Side-chain replacements in a nanobody directed at RPN8/RPN11

The target is the JAMM-motif proteasome lid subunit RPN8/RPN11 from Marininema.

Target sequence: MEYNGEMNKPTMNMSVHFPPITSVLDRITIKRGVVQALQEYCTQQLPQEGCGILAGMGPEISRFYPVVNQDESSQSYSFEPRSYIHALKEMRDSKLDWLGIVHSHPNTAAVPSSRDIQEWHHPELMCWILSIKEDPKLSAFLIRGGTFTPVSYQIVP

Starting nanobody, numbered sequentially: QVQLVESGGGSVQAGGSLRLSCAASGNISSIRIFGWFRQAPGKEREGVAALHKILGEAYYADSVKGRFTVSLDNAKNTVYLQMNSLKPEDTALYYCAATRRILYGAIFRAGNYDYWGQGTQVTVSA

Predicted complex (target, then binder):
Amino acid sequence: MEYNGEMNKPTMNMSVHFPPITSVLDRITIKRGVVQALQEYCTQQLPQEGCGILAGMGPEISRFYPVVNQDESSQSYSFEPRSYIHALKEMRDSKLDWLGIVHSHPNTAAVPSSRDIQEWHHPELMCWILSIKEDPKLSAFLIRGGTFTPVSYQIVP
Amino acid sequence: QVQLVESGGGSVQAGGSLRLSCAASGNISSIRIFGWFRQAPGKEREGVAALHKILGEAYYADSVKGRFTVSLDNAKNTVYLQMNSLKPEDTALYYCAATRRILYGAIFRAGNYDYWGQGTQVTVSA
């Protein structure tokens, strides 16, 4: 009898839950065209950080939505509201899920900085970082509890 | 911490109506989607309705479209599921759920929801 048994427990808030994508973390993929698009965009934003939304279905990242960096900085980013809302509407119209945020590090390694960690308010999303200085290098992380964990991924056609 | 408490379940004859309520409390400002799911005996839990807070849009499973309506009372932090023209196949334990994620394609996948109520039984007799 499986009816209601597990769901009668007190609300086990899994705030330490892995994001819904954690069941597929060893299968994360990103389309090559998405990687190319985000590299081109972030290079065009130099010397400022570029940023945007990565979207897709389940473990597959299939779309990059650039978002204007309101900070106009080489060391930080924030989403400009009009560009952000536009990206959300595009995601809705394409029936894609928000999977991650990508931003660039023009001059530093592809790892979260102290600021990236402190200002991360999206434990349910992946944090993707493109380091332009590292010829370039793209890395993915989960950030929560004041720390980060690497996420493996494959680039696919 | 988010707590969800459902109420309003009960027994009704086919063709009848019920309104379920889900009172949300705790740190709810980060919630982006409220969903209603149901589970009949021996079946997997399935999504039936969801309310997306950012764009204010409601989503429905095909099996309930036109019969069920989801709504939110922001002042009371209460989500409602108005169920009209009920059928025996609507008999199930109904759950309120919530997530911080922004989902469009997988909005009815139960694994995408972080917070769950304990459920309220709806029984529809022929």

All structures and binding effects described here are computed estimates that await experimental confirmation.

The first design combines Arg100Lys and Arg101Asn in the binder's CDR3. Arg100 grazes target Pro123 and Glu124, while Arg101 rests against Pro20 and Glu124. Computed against the starting design, the pair is strongly negative for binding. No reliable pose emerges, possibly because asparagine lacks the reach and positive charge that suit Glu124, although the two effects are not separated.

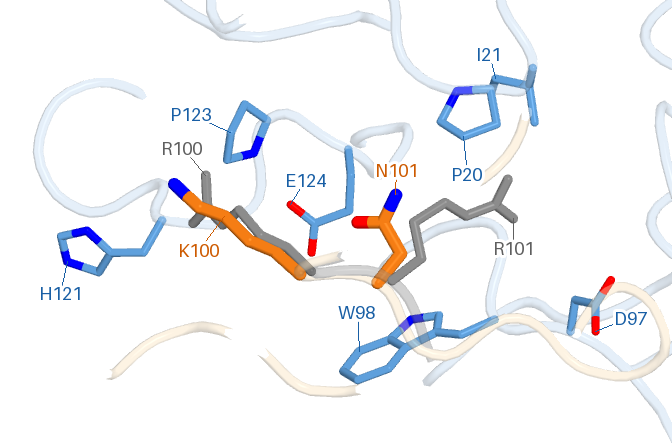
Arg100Lys and Arg101Asn overlaid on the earlier pose near target Pro20, Pro123 and Glu124, with old side chains gray, new ones orange and target residues blue. Dashes in these pictures mark polar contacts in a single prediction; the text goes by what most predictions agree on, which may be fewer bonds.

The next design pairs Arg100Lys, at the edge of target Pro123 and Glu124, with Tyr115Leu, at a CDR3 position without steady contact. Predicted affinity roughly matches that of the starting design, which is retained. In a shifted pose, Lys100 brushes Glu124, Leu115 stays free and binder Leu55 gains target Lys89. Lysine thus seems tolerated, which points to Arg101Asn as the cause of the earlier loss.

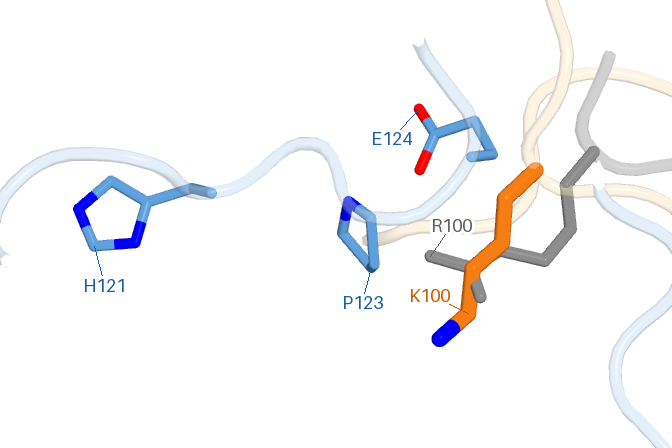
Arg100Lys beside target His121, Pro123 and Glu124.

Tyr104Asn replaces a CDR3 ring that lies against target Met91, Arg92, Lys95 and Leu96, at a position whose backbone hydrogen-bonds to Asp97. The variant looks like a far worse binder in the prediction and cannot be placed confidently. A small amide probably fails to cover these largely aliphatic side chains.

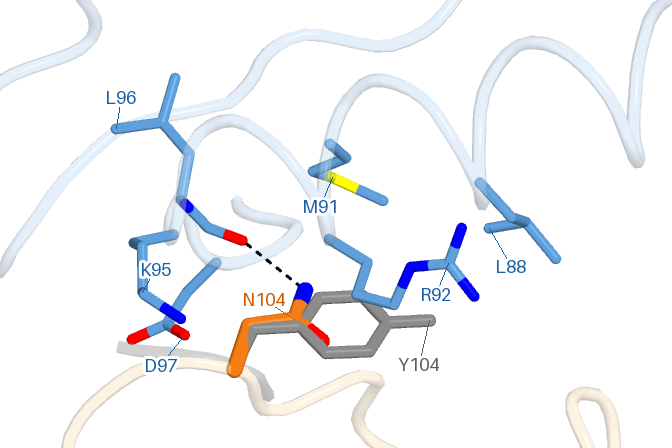
Tyr104Asn among target Met91, Arg92, Lys95 and Leu96.

Tyr104Pro with Gly105Ser alters the same ring and its neighbor, both of which bond to target Asp97 through the backbone. This variant is expected to bind much less tightly than the best design so far. No dependable pose is found. Proline removes both the ring and a backbone NH, and serine restricts the loop, so either could be responsible.

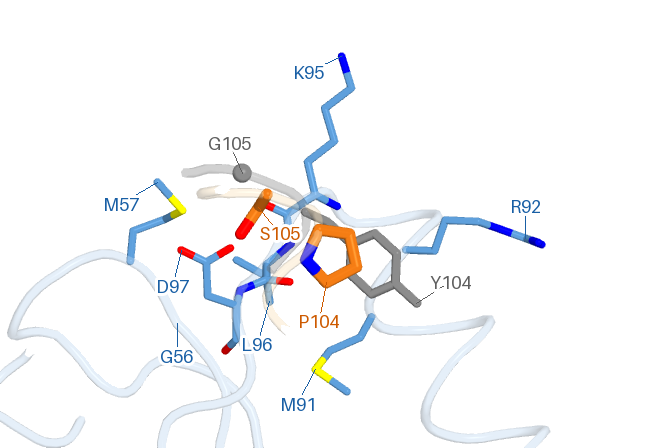
Tyr104Pro and Gly105Ser overlaid on the earlier pose near target Met91, Lys95 and Asp97.

Arg101Phe puts an aromatic ring where the binder's arginine meets target Pro20 and Glu124. The computed effect on binding is strongly negative, and the pose is uncertain. Since asparagine also accompanies a large loss here, the site probably favors a long, positively charged side chain over bulk alone.

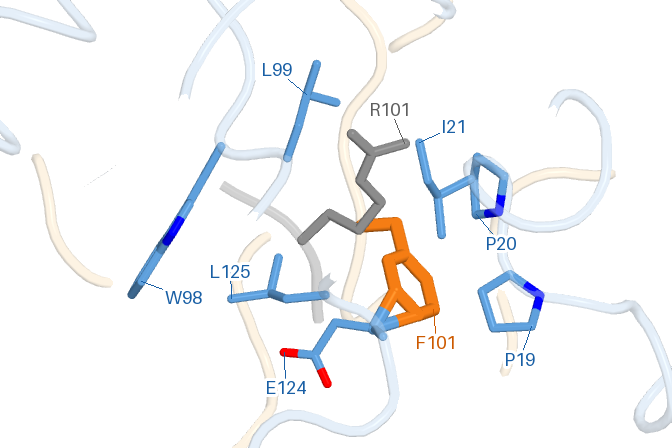
Arg101Phe near target Pro20, Trp98 and Glu124.

Ile54Trp enlarges a CDR2 residue resting on target Leu88, and Asp114Glu lengthens a CDR3 residue that skims His17. Predicted affinity decreases relative to the best design so far. The binder shifts, with Glu114 reaching Pro19, Trp54 only grazing Ile85 and Leu88, and binder Ile102 losing Leu88. The indole may be too large to sit against this helix, but neither replacement is isolated.

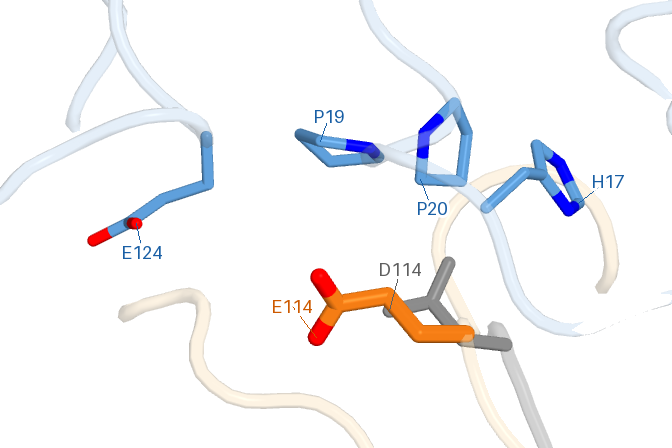
Asp114Glu near target His17, Pro19 and Pro20.

Ile102Val shortens a CDR3 residue that contacts target Leu88 and Trp98 and forms a backbone-to-backbone hydrogen bond with Trp98. The variant looks like a better binder in the prediction and becomes the best design so far. Val102 keeps its bond and packing with Trp98 but leaves Leu88, while binder Leu55 gains Lys89 as the pose shifts. Valine retains the beta branching that suits strand pairing, and its smaller size may let the loop settle differently.

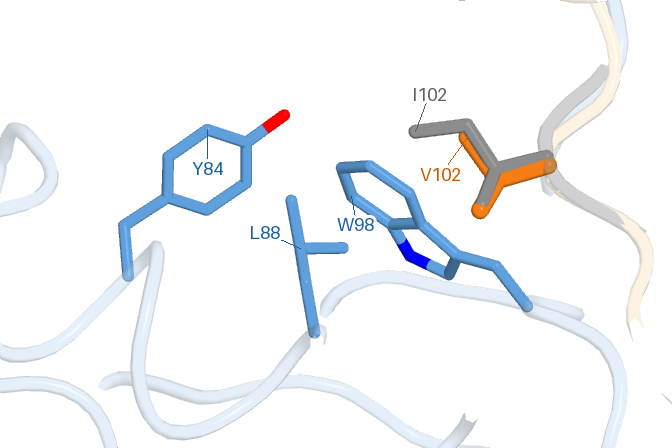
Ile102Val beside target Tyr84, Leu88 and Trp98.

With Val102 carried forward, Tyr104Leu removes a ring that now hydrogen-bonds to the backbone of target Leu88, in addition to its earlier contacts. The variant is expected to bind much less tightly than the best design so far. It has no reliable pose, suggesting that hydrophobicity cannot substitute for a broad, flat ring.

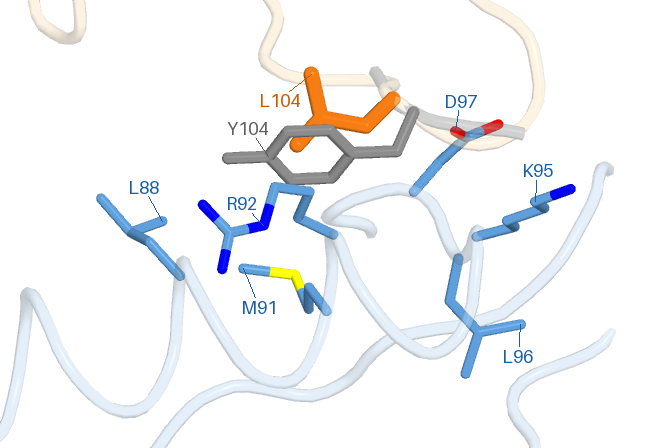
Tyr104Leu overlaid on the earlier pose near target Leu88, Met91, Arg92 and Leu96.

Gly105Arg adds a long side chain where the binder's backbone hydrogen-bonds to the backbone of target Lys95 and to Asp97. The computed result is strongly negative for binding, with no confident placement. Although Asp97 offers an opposite charge, the close backbone approach probably leaves too little room.

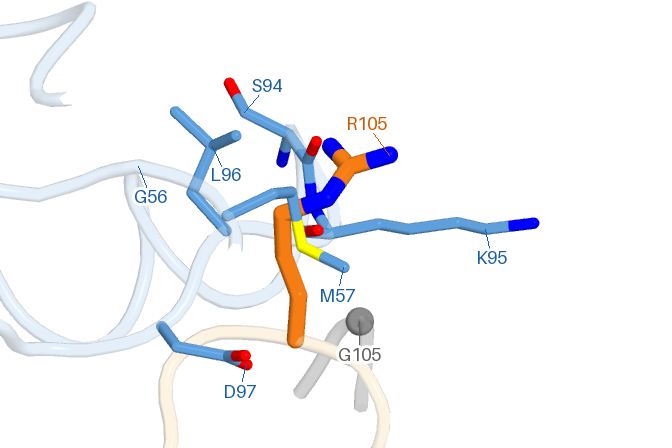
Gly105Arg overlaid on the earlier pose near target Met57, Lys95 and Asp97.

Tyr104Arg replaces the ring lying on target Met91, Arg92, Lys95 and Leu96, while Asp114Trp replaces a light contact with His17 and Pro20. Predicted affinity falls far below that of the best design so far, and the pose is unresolved. Arginine would bring positive charge near Arg92 and Lys95, although the tryptophan may also contribute.

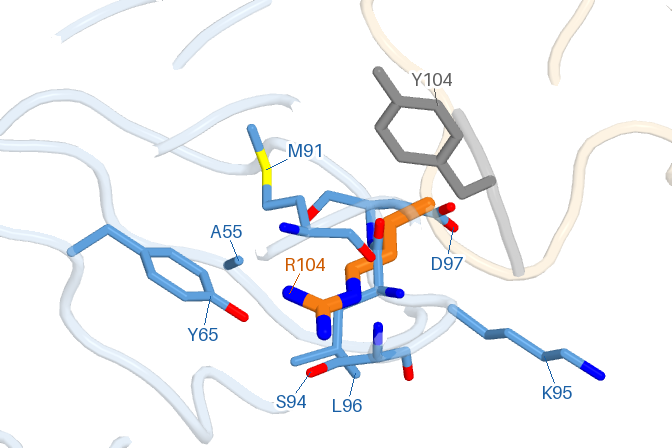
Tyr104Arg overlaid on the earlier pose near target Met91, Lys95 and Asp97.

Val102Ile restores the original residue against target Trp98, and Ala106Gly trims a CDR3 residue whose backbone bonds to Asp97. In the prediction this looks like neither a better nor a worse binder, so the Val102 design stays. Both positions keep their contacts in a shifted pose, while binder Arg100 gains Pro123 and Ile54 loses Leu88. Glycine may offset the return to isoleucine, though the contacts do not show how.

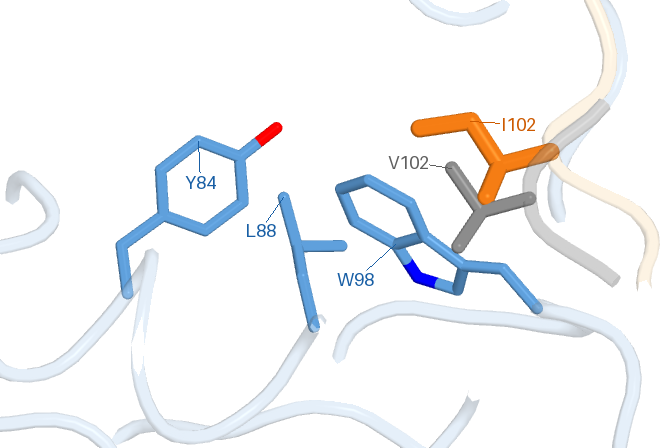
Val102Ile beside target Tyr84, Leu88 and Trp98.

Asp114Ala removes a binder carboxylate that only brushes target His17 and Pro20. The variant is expected to bind much less tightly than the best design so far. The pose moves and Ala114 meets Phe18. These contacts do not explain so large a loss; the aspartate may help to shape CDR3.

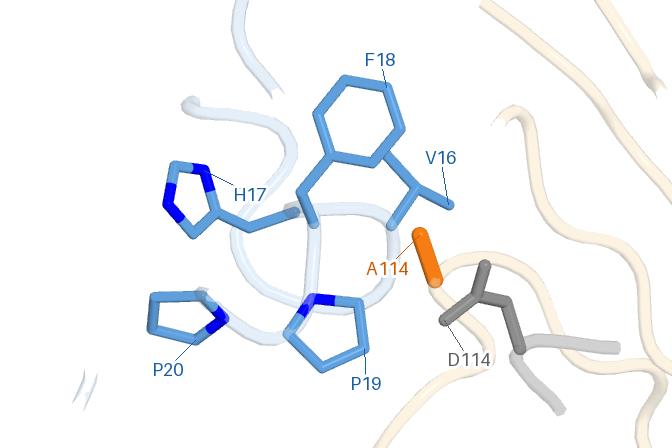
Asp114Ala near target His17, Phe18 and Pro20.

Tyr59Arg changes a CDR2 residue at the fringe of target Arg92, while Tyr104Leu again removes the ring beside Met91 and Leu96. The pair is computed to be strongly negative for binding and yields no trustworthy pose. Leu104 alone behaves the same way, so Arg59 offers no rescue and its own effect is unknown.

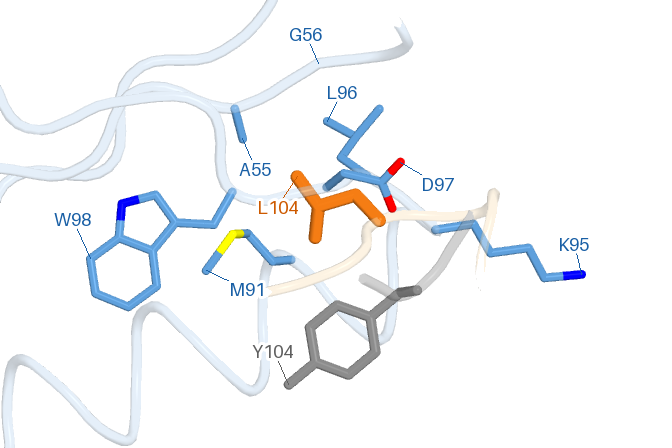
Tyr104Leu overlaid on the earlier pose near target Met91, Lys95 and Leu96.

Gly105Ser, now on its own, alters the glycine bonded to target Lys95 and Asp97. Predicted affinity decreases greatly relative to the best design so far. Ser105 touches Met57 and adds a hydrogen bond to Asp97, and the displaced binder gains contacts at Phe18 and His121. However, the Lys95 bond disappears, binder Tyr104 loses Met91 and Leu96, and Leu55 loses Arg92. Even a small side chain here appears to unseat the neighboring ring.

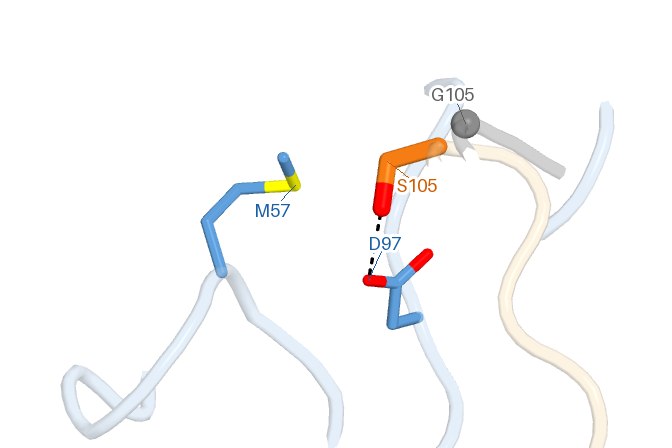
Gly105Ser near target Met57 and Asp97, with the old binder overlaid on the new pose.

Leu55Val shortens a CDR2 residue lying against target Lys89 and Arg92, and Gly111Tyr adds a ring at a CDR3 position without steady contact. The variant looks like a far worse binder in the prediction. After a shift, Val55 has no stable partner, Tyr111 skims Pro20 and binder Arg100 gains Pro123. Valine may be too short to reach the helix, or tyrosine may distort the loop.

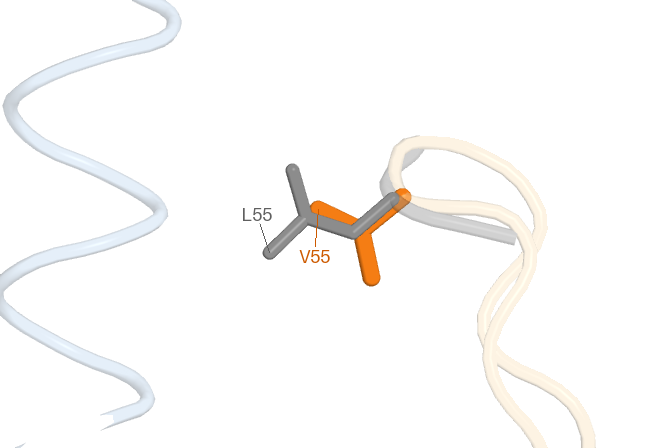
Leu55Val with the old binder overlaid on the new pose, where no target residue is close enough to be drawn.

Leu103Phe enlarges a CDR3 residue resting on target Asp97, while Tyr104Glu replaces the adjacent ring on Met91, Arg92, Lys95 and Leu96. This variant is expected to bind much less tightly than the best design so far, and it lacks a credible pose. Glutamate probably suits the nonpolar surface poorly despite the basic residues nearby; Phe103 cannot be judged separately.

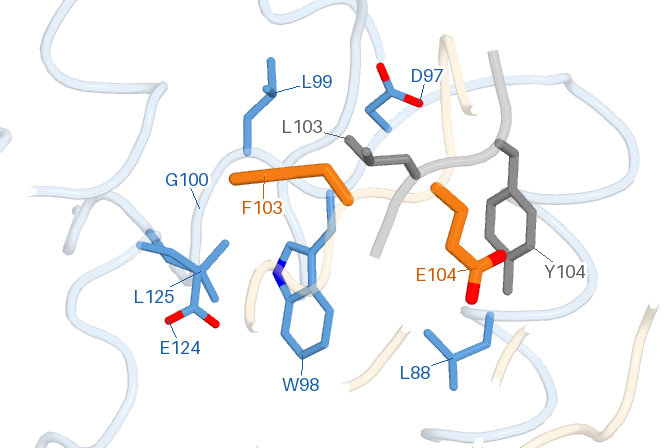
Leu103Phe and Tyr104Glu overlaid on the earlier pose near target Leu88, Asp97 and Trp98.

Tyr104Phe removes the hydroxyl from the residue that hydrogen-bonds to the backbone of target Leu88, and Ala106Gly trims the residue bonded to Asp97. The computed effect is positive for binding, and both are carried forward in the new best design so far. Phe104 keeps the ring contacts and gains a backbone bond with Leu96, and both positions still bond to Asp97. The shift costs binder Ile54 its Leu88 contact and Leu55 its Lys89 contact. The ring appears to matter more than its hydroxyl, but the gain belongs to the pair.

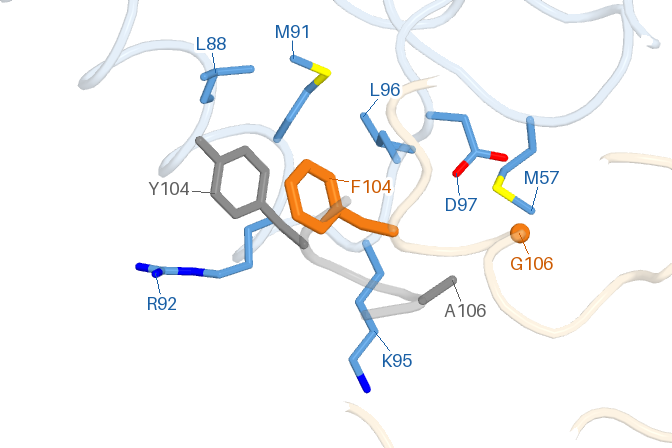
Tyr104Phe and Ala106Gly near target Met91, Arg92, Leu96 and Asp97.

Ile54Pro alters a CDR2 residue that now only grazes target Tyr84 and Leu88. Predicted affinity drops far below that of the best design so far, and no reliable pose remains. Such light contacts hardly explain the loss, so proline may distort the loop that presents binder Leu55 and Glu57.

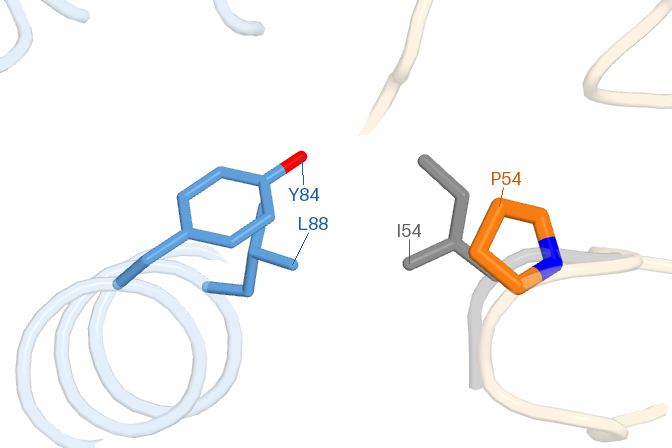
Ile54Pro overlaid on the earlier pose near target Tyr84 and Leu88.

The best design overall carries Ile102Val, Tyr104Phe and Ala106Gly. It is predicted to bind far better than the starting nanobody, with a confidently modelled interface.

Final sequence: QVQLVESGGGSVQAGGSLRLSCAASGNISSIRIFGWFRQAPGKEREGVAALHKILGEAYYADSVKGRFTVSLDNAKNTVYLQMNSLKPEDTALYYCAATRRVLFGGIFRAGNYDYWGQGTQVTVSA

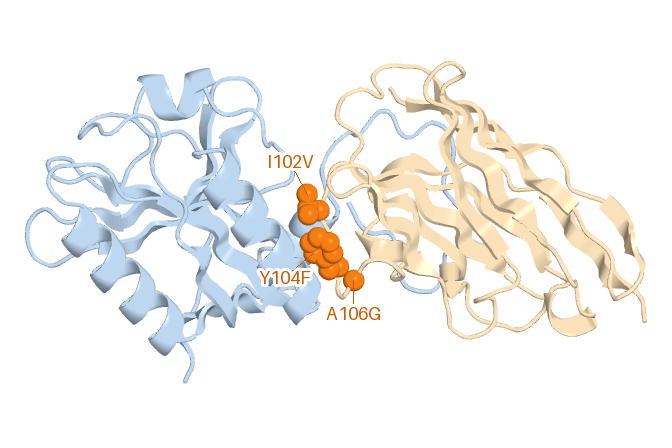
The final complex, with the target pale blue, the binder pale orange and the side chains that differ from the start as orange spheres.

The predictions favor a binder whose CDR3 backbone hydrogen-bonds closely to target Lys95, Leu96, Asp97 and Trp98. On the binder, this calls for a beta-branched hydrophobic residue at 102, an aromatic ring at 104 against target Met91, Arg92, Lys95 and Leu96, and glycine at 105. Val102, Phe104 and Gly106 form the best combination modelled. Binder Arg101 is worth keeping against target Pro20 and Glu124, as is Asp114 beside Pro20. In CDR2, Leu55 lies against target Arg92 and Glu57 forms a salt bridge with it, although Glu57 is never varied. Binder positions 100 and 115 appear more tolerant. The predictions disfavor nonaromatic residues at 104, side chains at 105, loss of the arginine at 101, alanine at 114 and proline at 54, and they give little reason to pursue new peripheral contacts at the expense of the central ones.